Engineer: The target is a DUF1488 family protein: MSENSPYPDCVKYHAENNSTIFAVTNDDGEVVAVHEVFLSSDAREVGRRTTGLPEEGFVRFRGVGPATIVKDEPEEGMRLWADTGREVWVDVTGIPDSASAAN

The starting minibinder is: MKSKDERIEEILDKIIKILRKSQDALFAILYAFKMREALKHYENPKALAQAKNYLESVRREIKRPKVIRSLSKKNIKRVERLLDELEKVINN

Analyst: The structures and binding effects here, however plausible, are predictions rather than measurements.

Engineer: I'm tempted to drop I29→M + L30→V, where the binder's residues rest on target V31 and V34, respectively. Would I miss a better binder?

Analyst: No, predicted binding declines sharply, with no reliable pose. Both changes stay hydrophobic, so shape may matter, but either could be responsible.

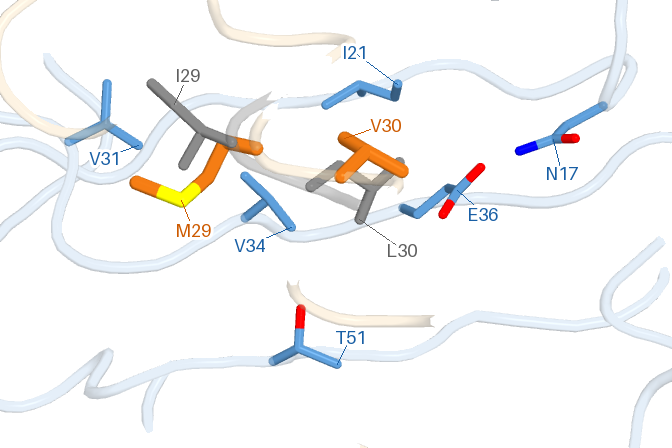
I29→M + L30→V near target V31 and V34, with old side chains gray, new ones orange and target residues blue. Each close-up shows one of several predicted models, with close polar atoms joined by dashes; a bond that most other predictions lack is treated as absent in the text.

Engineer: Binder R20 forms a salt bridge with target E30 and a backbone hydrogen bond with V31, while binder Y31 hydrogen-bonds to target H14 and E16. Does binding survive R20→K + Y31→L intact?

Analyst: No, it is predicted to weaken greatly, and the binder's placement becomes uncertain. Lysine keeps the charge, but leucine cannot supply tyrosine's hydrogen bonds, which may contribute.

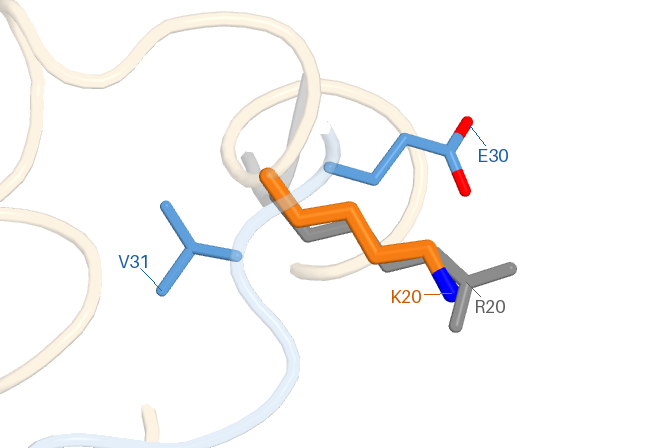
R20→K beside target E30 and V31.

Engineer: Binder L30 touches target V34, and binder R60 pairs with target E16. Predict the consequence of L30→H + R60→N for engagement.

Analyst: Probably much weaker engagement. No clear pose emerges; adding polarity at a hydrophobic contact and removing a charge could both hurt.

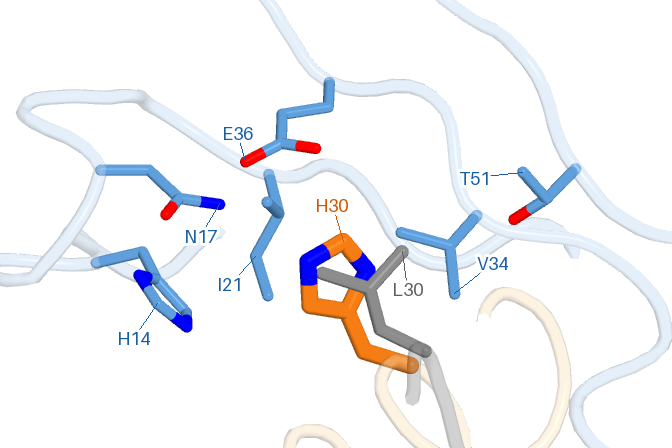
L30→H near target I21, V34 and E36.

Engineer: Binder K34 forms a salt bridge with target E36. Would binding be better or worse after K34→D?

Analyst: Better, by prediction, so this becomes the parent, the design we build on. The aspartate pairs with target R49 instead. This patch offers both charges, and the arginine seems the more favorable partner.

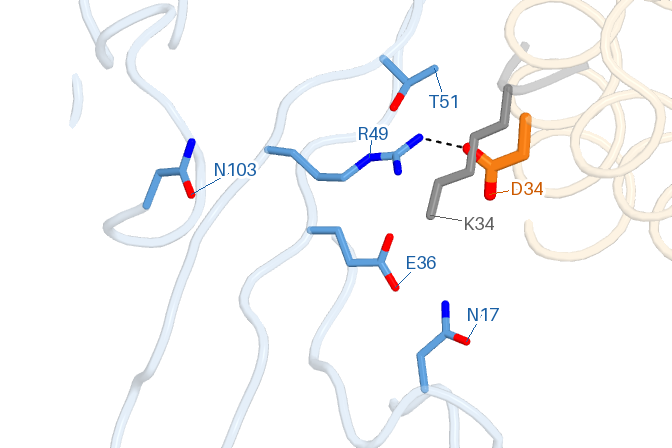
K34→D with target E36, R49 and T51.

Engineer: If R60→L went in, replacing the arginine paired with target E16, would the complex be more or less stable?

Analyst: Less stable in the model. Leucine finds no lasting target contact, suggesting that the salt bridge is useful.

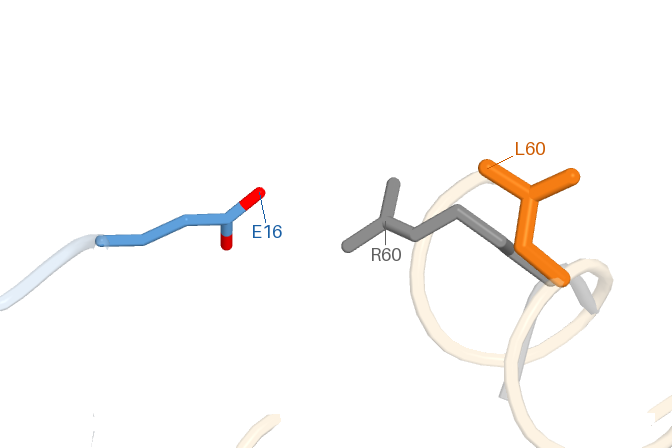
R60→L beside target E16.

Engineer: Binder K21 grazes target G29 and E30, while binder F33 covers target A33, V34, T51 and G52. Is K21→D + F33→V tolerated without loss of affinity?

Analyst: No, predicted affinity falls steeply, without a dependable pose. Valine may cover too little, and aspartate may repel target E30; this step cannot separate them.

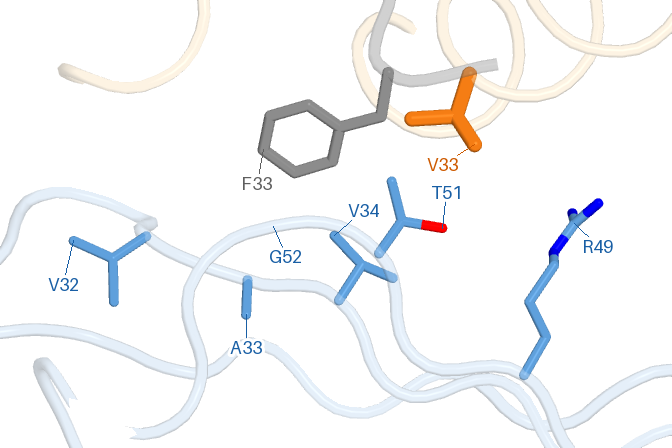
F33→V against target A33, V34, T51 and G52.

Engineer: Binder L26 nestles among target K12, I21, A23 and V31. Would skipping L26→Y mean missing a better binder?

Analyst: No, computed binding is far poorer, and the docking is unresolved. Tyrosine's ring is probably too bulky for that space.

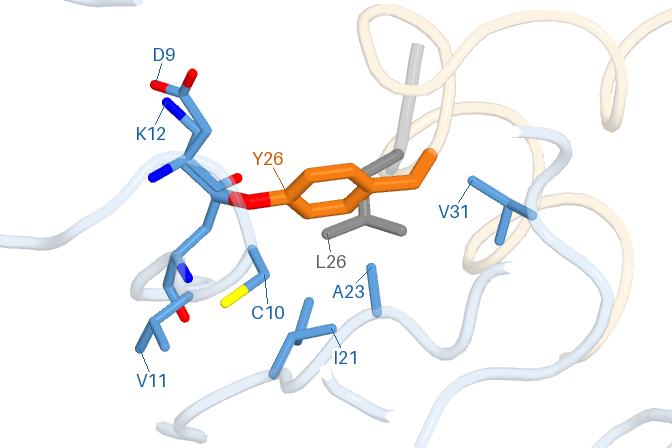
L26→Y among target K12, I21, A23 and V31.

Engineer: Binder loop residue S22 brushes target V31, and binder Y31 bonds to target H14 and E16. Does binding survive S22→M + Y31→K?

Analyst: No, it is expected to weaken severely, with no settled pose. Lysine could in principle pair with target E16, but losing the ring or crowding the loop may cost more.

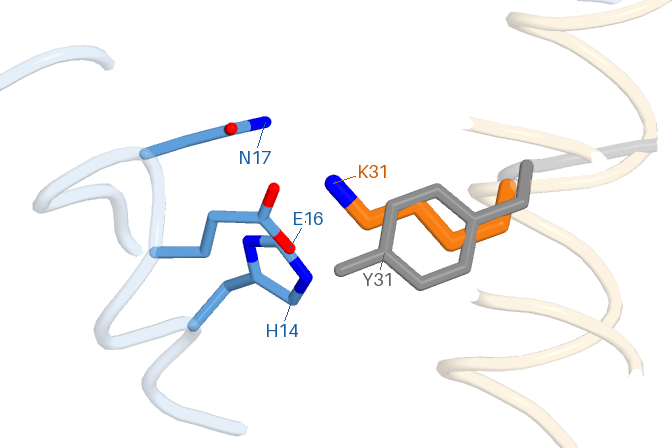
Y31→K near target H14, E16 and N17.

Engineer: What would I29→L + Y31→N do to engagement? The isoleucine touches target V31, and the tyrosine holds target H14 and E16.

Analyst: Probably weaken it greatly. Leucine still meets target V31, and binder L26 gains target V34, but asparagine has no steady partner. The missing tyrosine contacts are the likelier cause.

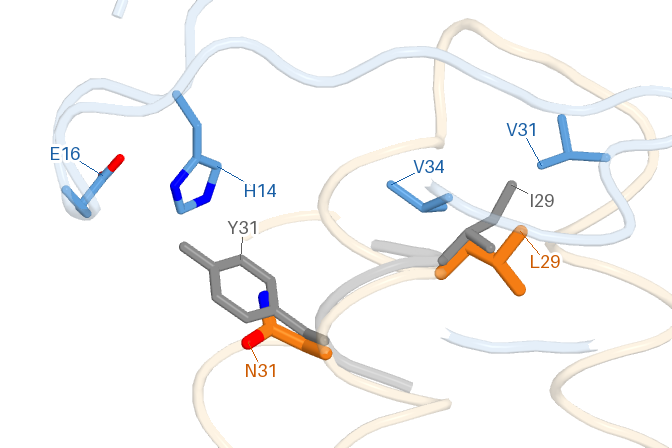
I29→L + Y31→N with target H14, E16 and V31.

Engineer: Binder F27 lies against target K12, Y13, H14 and I21, and binder F33 covers the patch around target V34. Better or worse binding after F27→K + F33→S?

Analyst: Far worse, the prediction says. Lysine retains only target H14, and serine just skims target T51. New contacts, including a salt bridge from binder D24 to target K12, apparently cannot replace the lost packing.

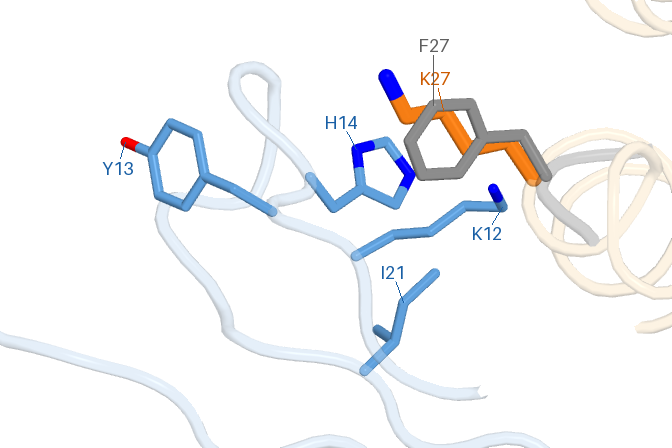
F27→K beside target K12, Y13, H14 and I21.

Engineer: Binder R20 holds target E30 and V31, and binder Y31 holds target H14 and E16. Would R20→K + Y31→F make the complex more or less stable?

Analyst: Much less stable as modelled, with no trustworthy pose. Charge and ring both remain, so arginine's particular shape, tyrosine's hydroxyl or both seem important.

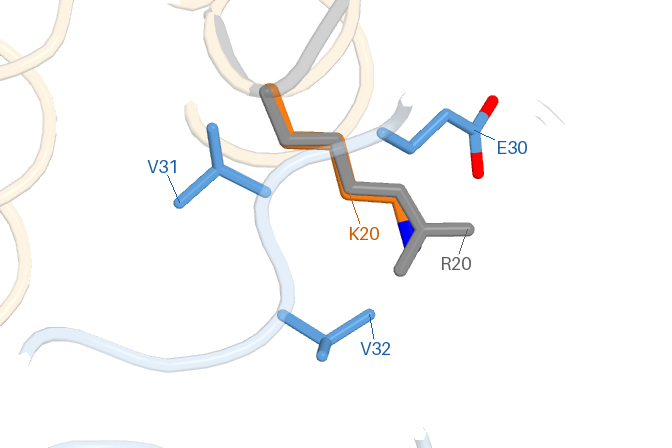
R20→K with target E30, V31 and V32.

Engineer: Binder I29 contacts target V31, and binder L30 contacts target I21 and V34. Is I29→L + L30→D tolerated?

Analyst: No, much of the predicted affinity is lost, and placement is unclear. Burying a charge against hydrophobic residues is a plausible cause, though it isn't isolated.

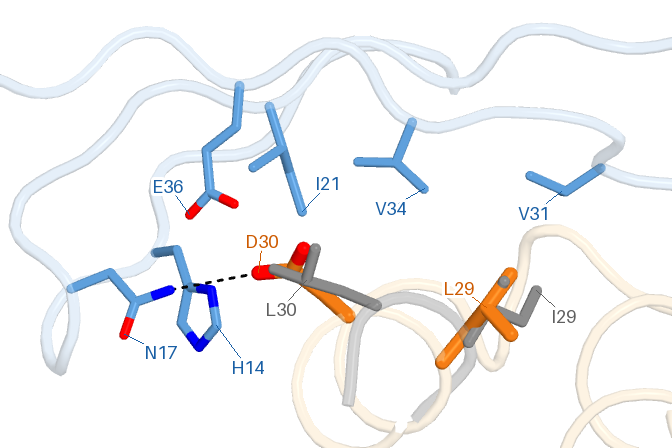
I29→L + L30→D near target I21, V31, V34 and E36.

Engineer: I'm tempted to drop F27→Q + L30→M. The phenylalanine touches target K12, Y13, H14 and I21, and the leucine target I21 and V34. Would I miss a better binder?

Analyst: Yes, it is predicted to bind better and becomes the parent. Glutamine keeps target H14 and I21, while methionine spans target H14, I21, V34 and E36. Binder D24 also pairs with target K12. Methionine's flexible reach may help, but neither change can be credited alone.

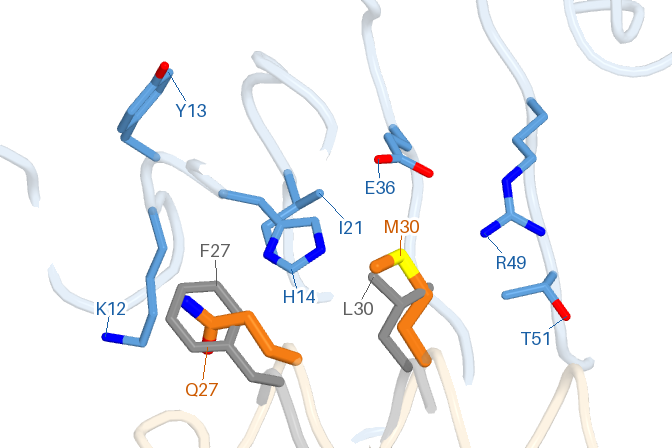
F27→Q + L30→M with target K12, H14, I21 and E36.

Engineer: Binder Q27 now rests on target H14 and I21, and binder I29 on target V31. Does binding survive Q27→E + I29→W intact?

Analyst: No, modelled binding weakens drastically. Glutamate bonds to target K12 and H14, and tryptophan spreads from target V31 to T51. However, binder D24, M30 and Y31 lose their respective salt bridge, E36 packing and H14 hydrogen bond with the target. The new contacts may displace better ones.

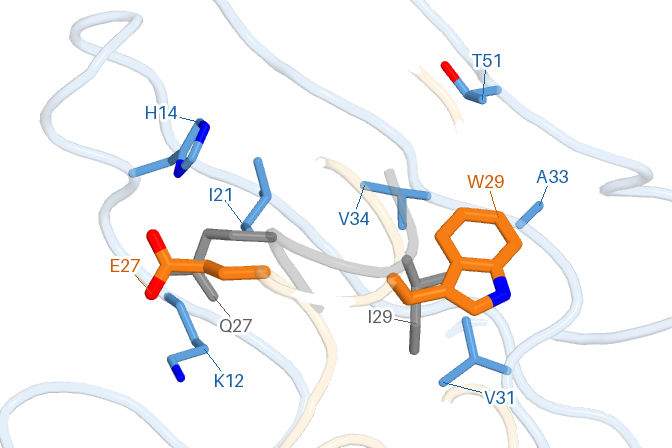
Q27→E + I29→W near target K12, H14, V31 and T51.

Engineer: Binder L26 sits among target K12, I21, F22, A23, V31 and V34, and binder Y31 bonds to target H14 and E16. Predict engagement after L26→V + Y31→T.

Analyst: Probably weaker. Valine misses target F22 and V31, threonine makes no persistent contact, and binder F33 loses some packing. The shorter side chains likely reach too little.

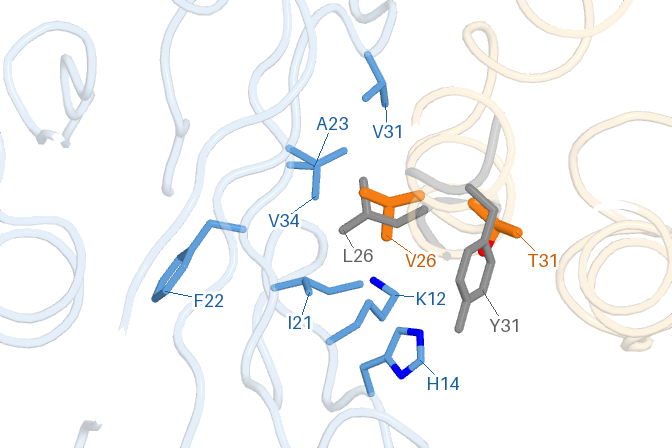
L26→V + Y31→T with target H14, I21, F22 and V31.

Engineer: In the binder's fourth helix, K66 lies near target K12, while L71 has no regular target contact. Better or worse binding after K66→Y + L71→I?

Analyst: Better, as computed, making this the parent. Neither new residue holds the target, but binder F33 gains target V31, and binder D34 hydrogen-bonds to target T51. Relieving repulsion between the lysines may help, as might repacking within the binder.

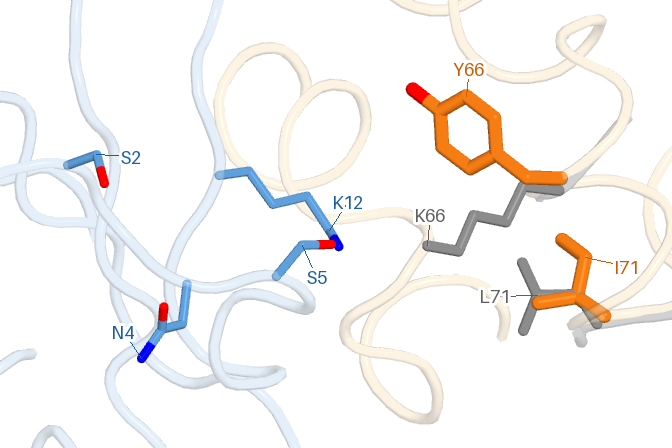
K66→Y + L71→I with target S2, N4, S5 and K12.

Engineer: Binder R20 pairs with target E30, and binder L26 fills the space around target I21 and A23. With R20→E + L26→H, is the complex more or less stable?

Analyst: Far less stable by prediction, with no convincing pose. Glutamate could repel target E30, and histidine probably suits the hydrophobic site poorly.

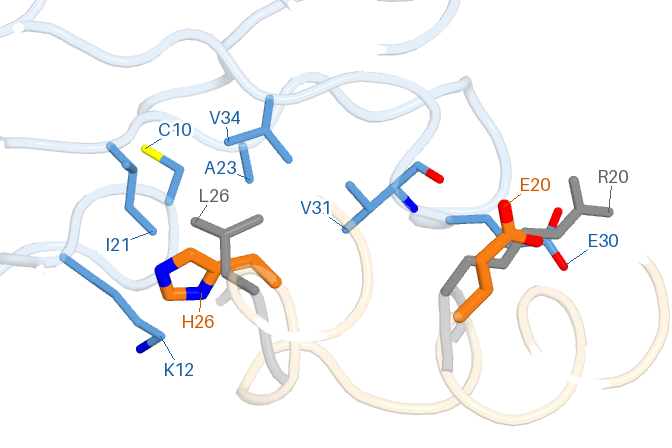
R20→E + L26→H laid onto the parent's pose, near target I21, A23 and E30.

Engineer: Binder F33 covers target V31 through V34, plus T51 and G52. Is F33→V alone tolerated?

Analyst: No, expected affinity drops heavily. Valine reaches only target T51, and contacts shift at binder R20 and Q23. This isolated change suggests that the broad ring anchors the interface.

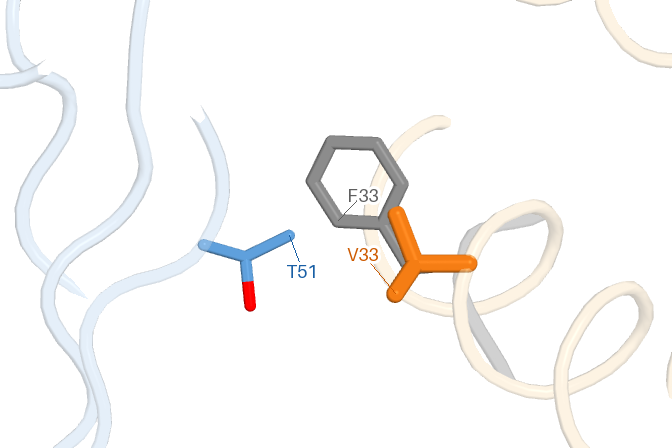
F33→V beside target T51, with the parent laid onto the new pose.

Engineer: Binder M30 touches target H14, V34 and E36. Would dropping M30→F mean missing a better binder?

Analyst: No, predicted binding declines greatly, leaving the pose uncertain. A rigid ring probably cannot fit where leucine and methionine do.

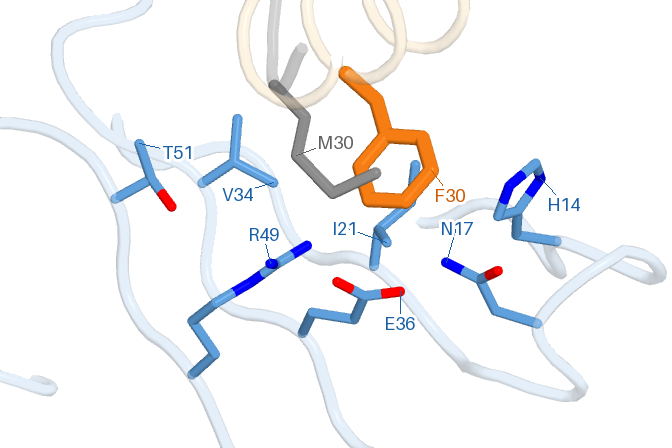
M30→F among target H14, I21, V34 and E36.

Engineer: Which design comes out best?

Analyst: The one carrying F27→Q + L30→M + K34→D + K66→Y + L71→I, predicted to bind far better than the start: MKSKDERIEEILDKIIKILRKSQDALQAIMYAFDMREALKHYENPKALAQAKNYLESVRREIKRPYVIRSISKKNIKRVERLLDELEKVINN

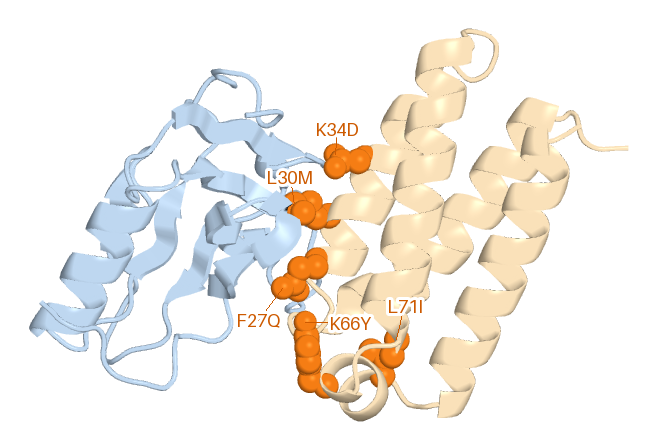
The final complex, with the target pale blue, the binder pale orange and changed side chains as orange spheres.

Engineer: What does this target want from a binder?

Analyst: The predictions favor a closely fitted hydrophobic face on the binder's second helix, laid against the target's strands: leucine at 26, isoleucine at 29, flexible methionine at 30 alongside glutamine at 27, and a broad phenylalanine at 33.

Around it, they favor matched polar partners: binder R20 with target E30, binder Y31 with target H14 and E16, binder D34 with target R49, and binder R60 with target E16. Target K12 seems better served by binder D24 than by a nearby lysine. The evidence for binder positions 20, 27, 29, 31 and 66 comes only from paired changes.

They disfavor large rings at binder 26 or 30, shrinking 33 and removing the charge at 60, and probably also polar residues at 30 or replacing the tyrosine at 31.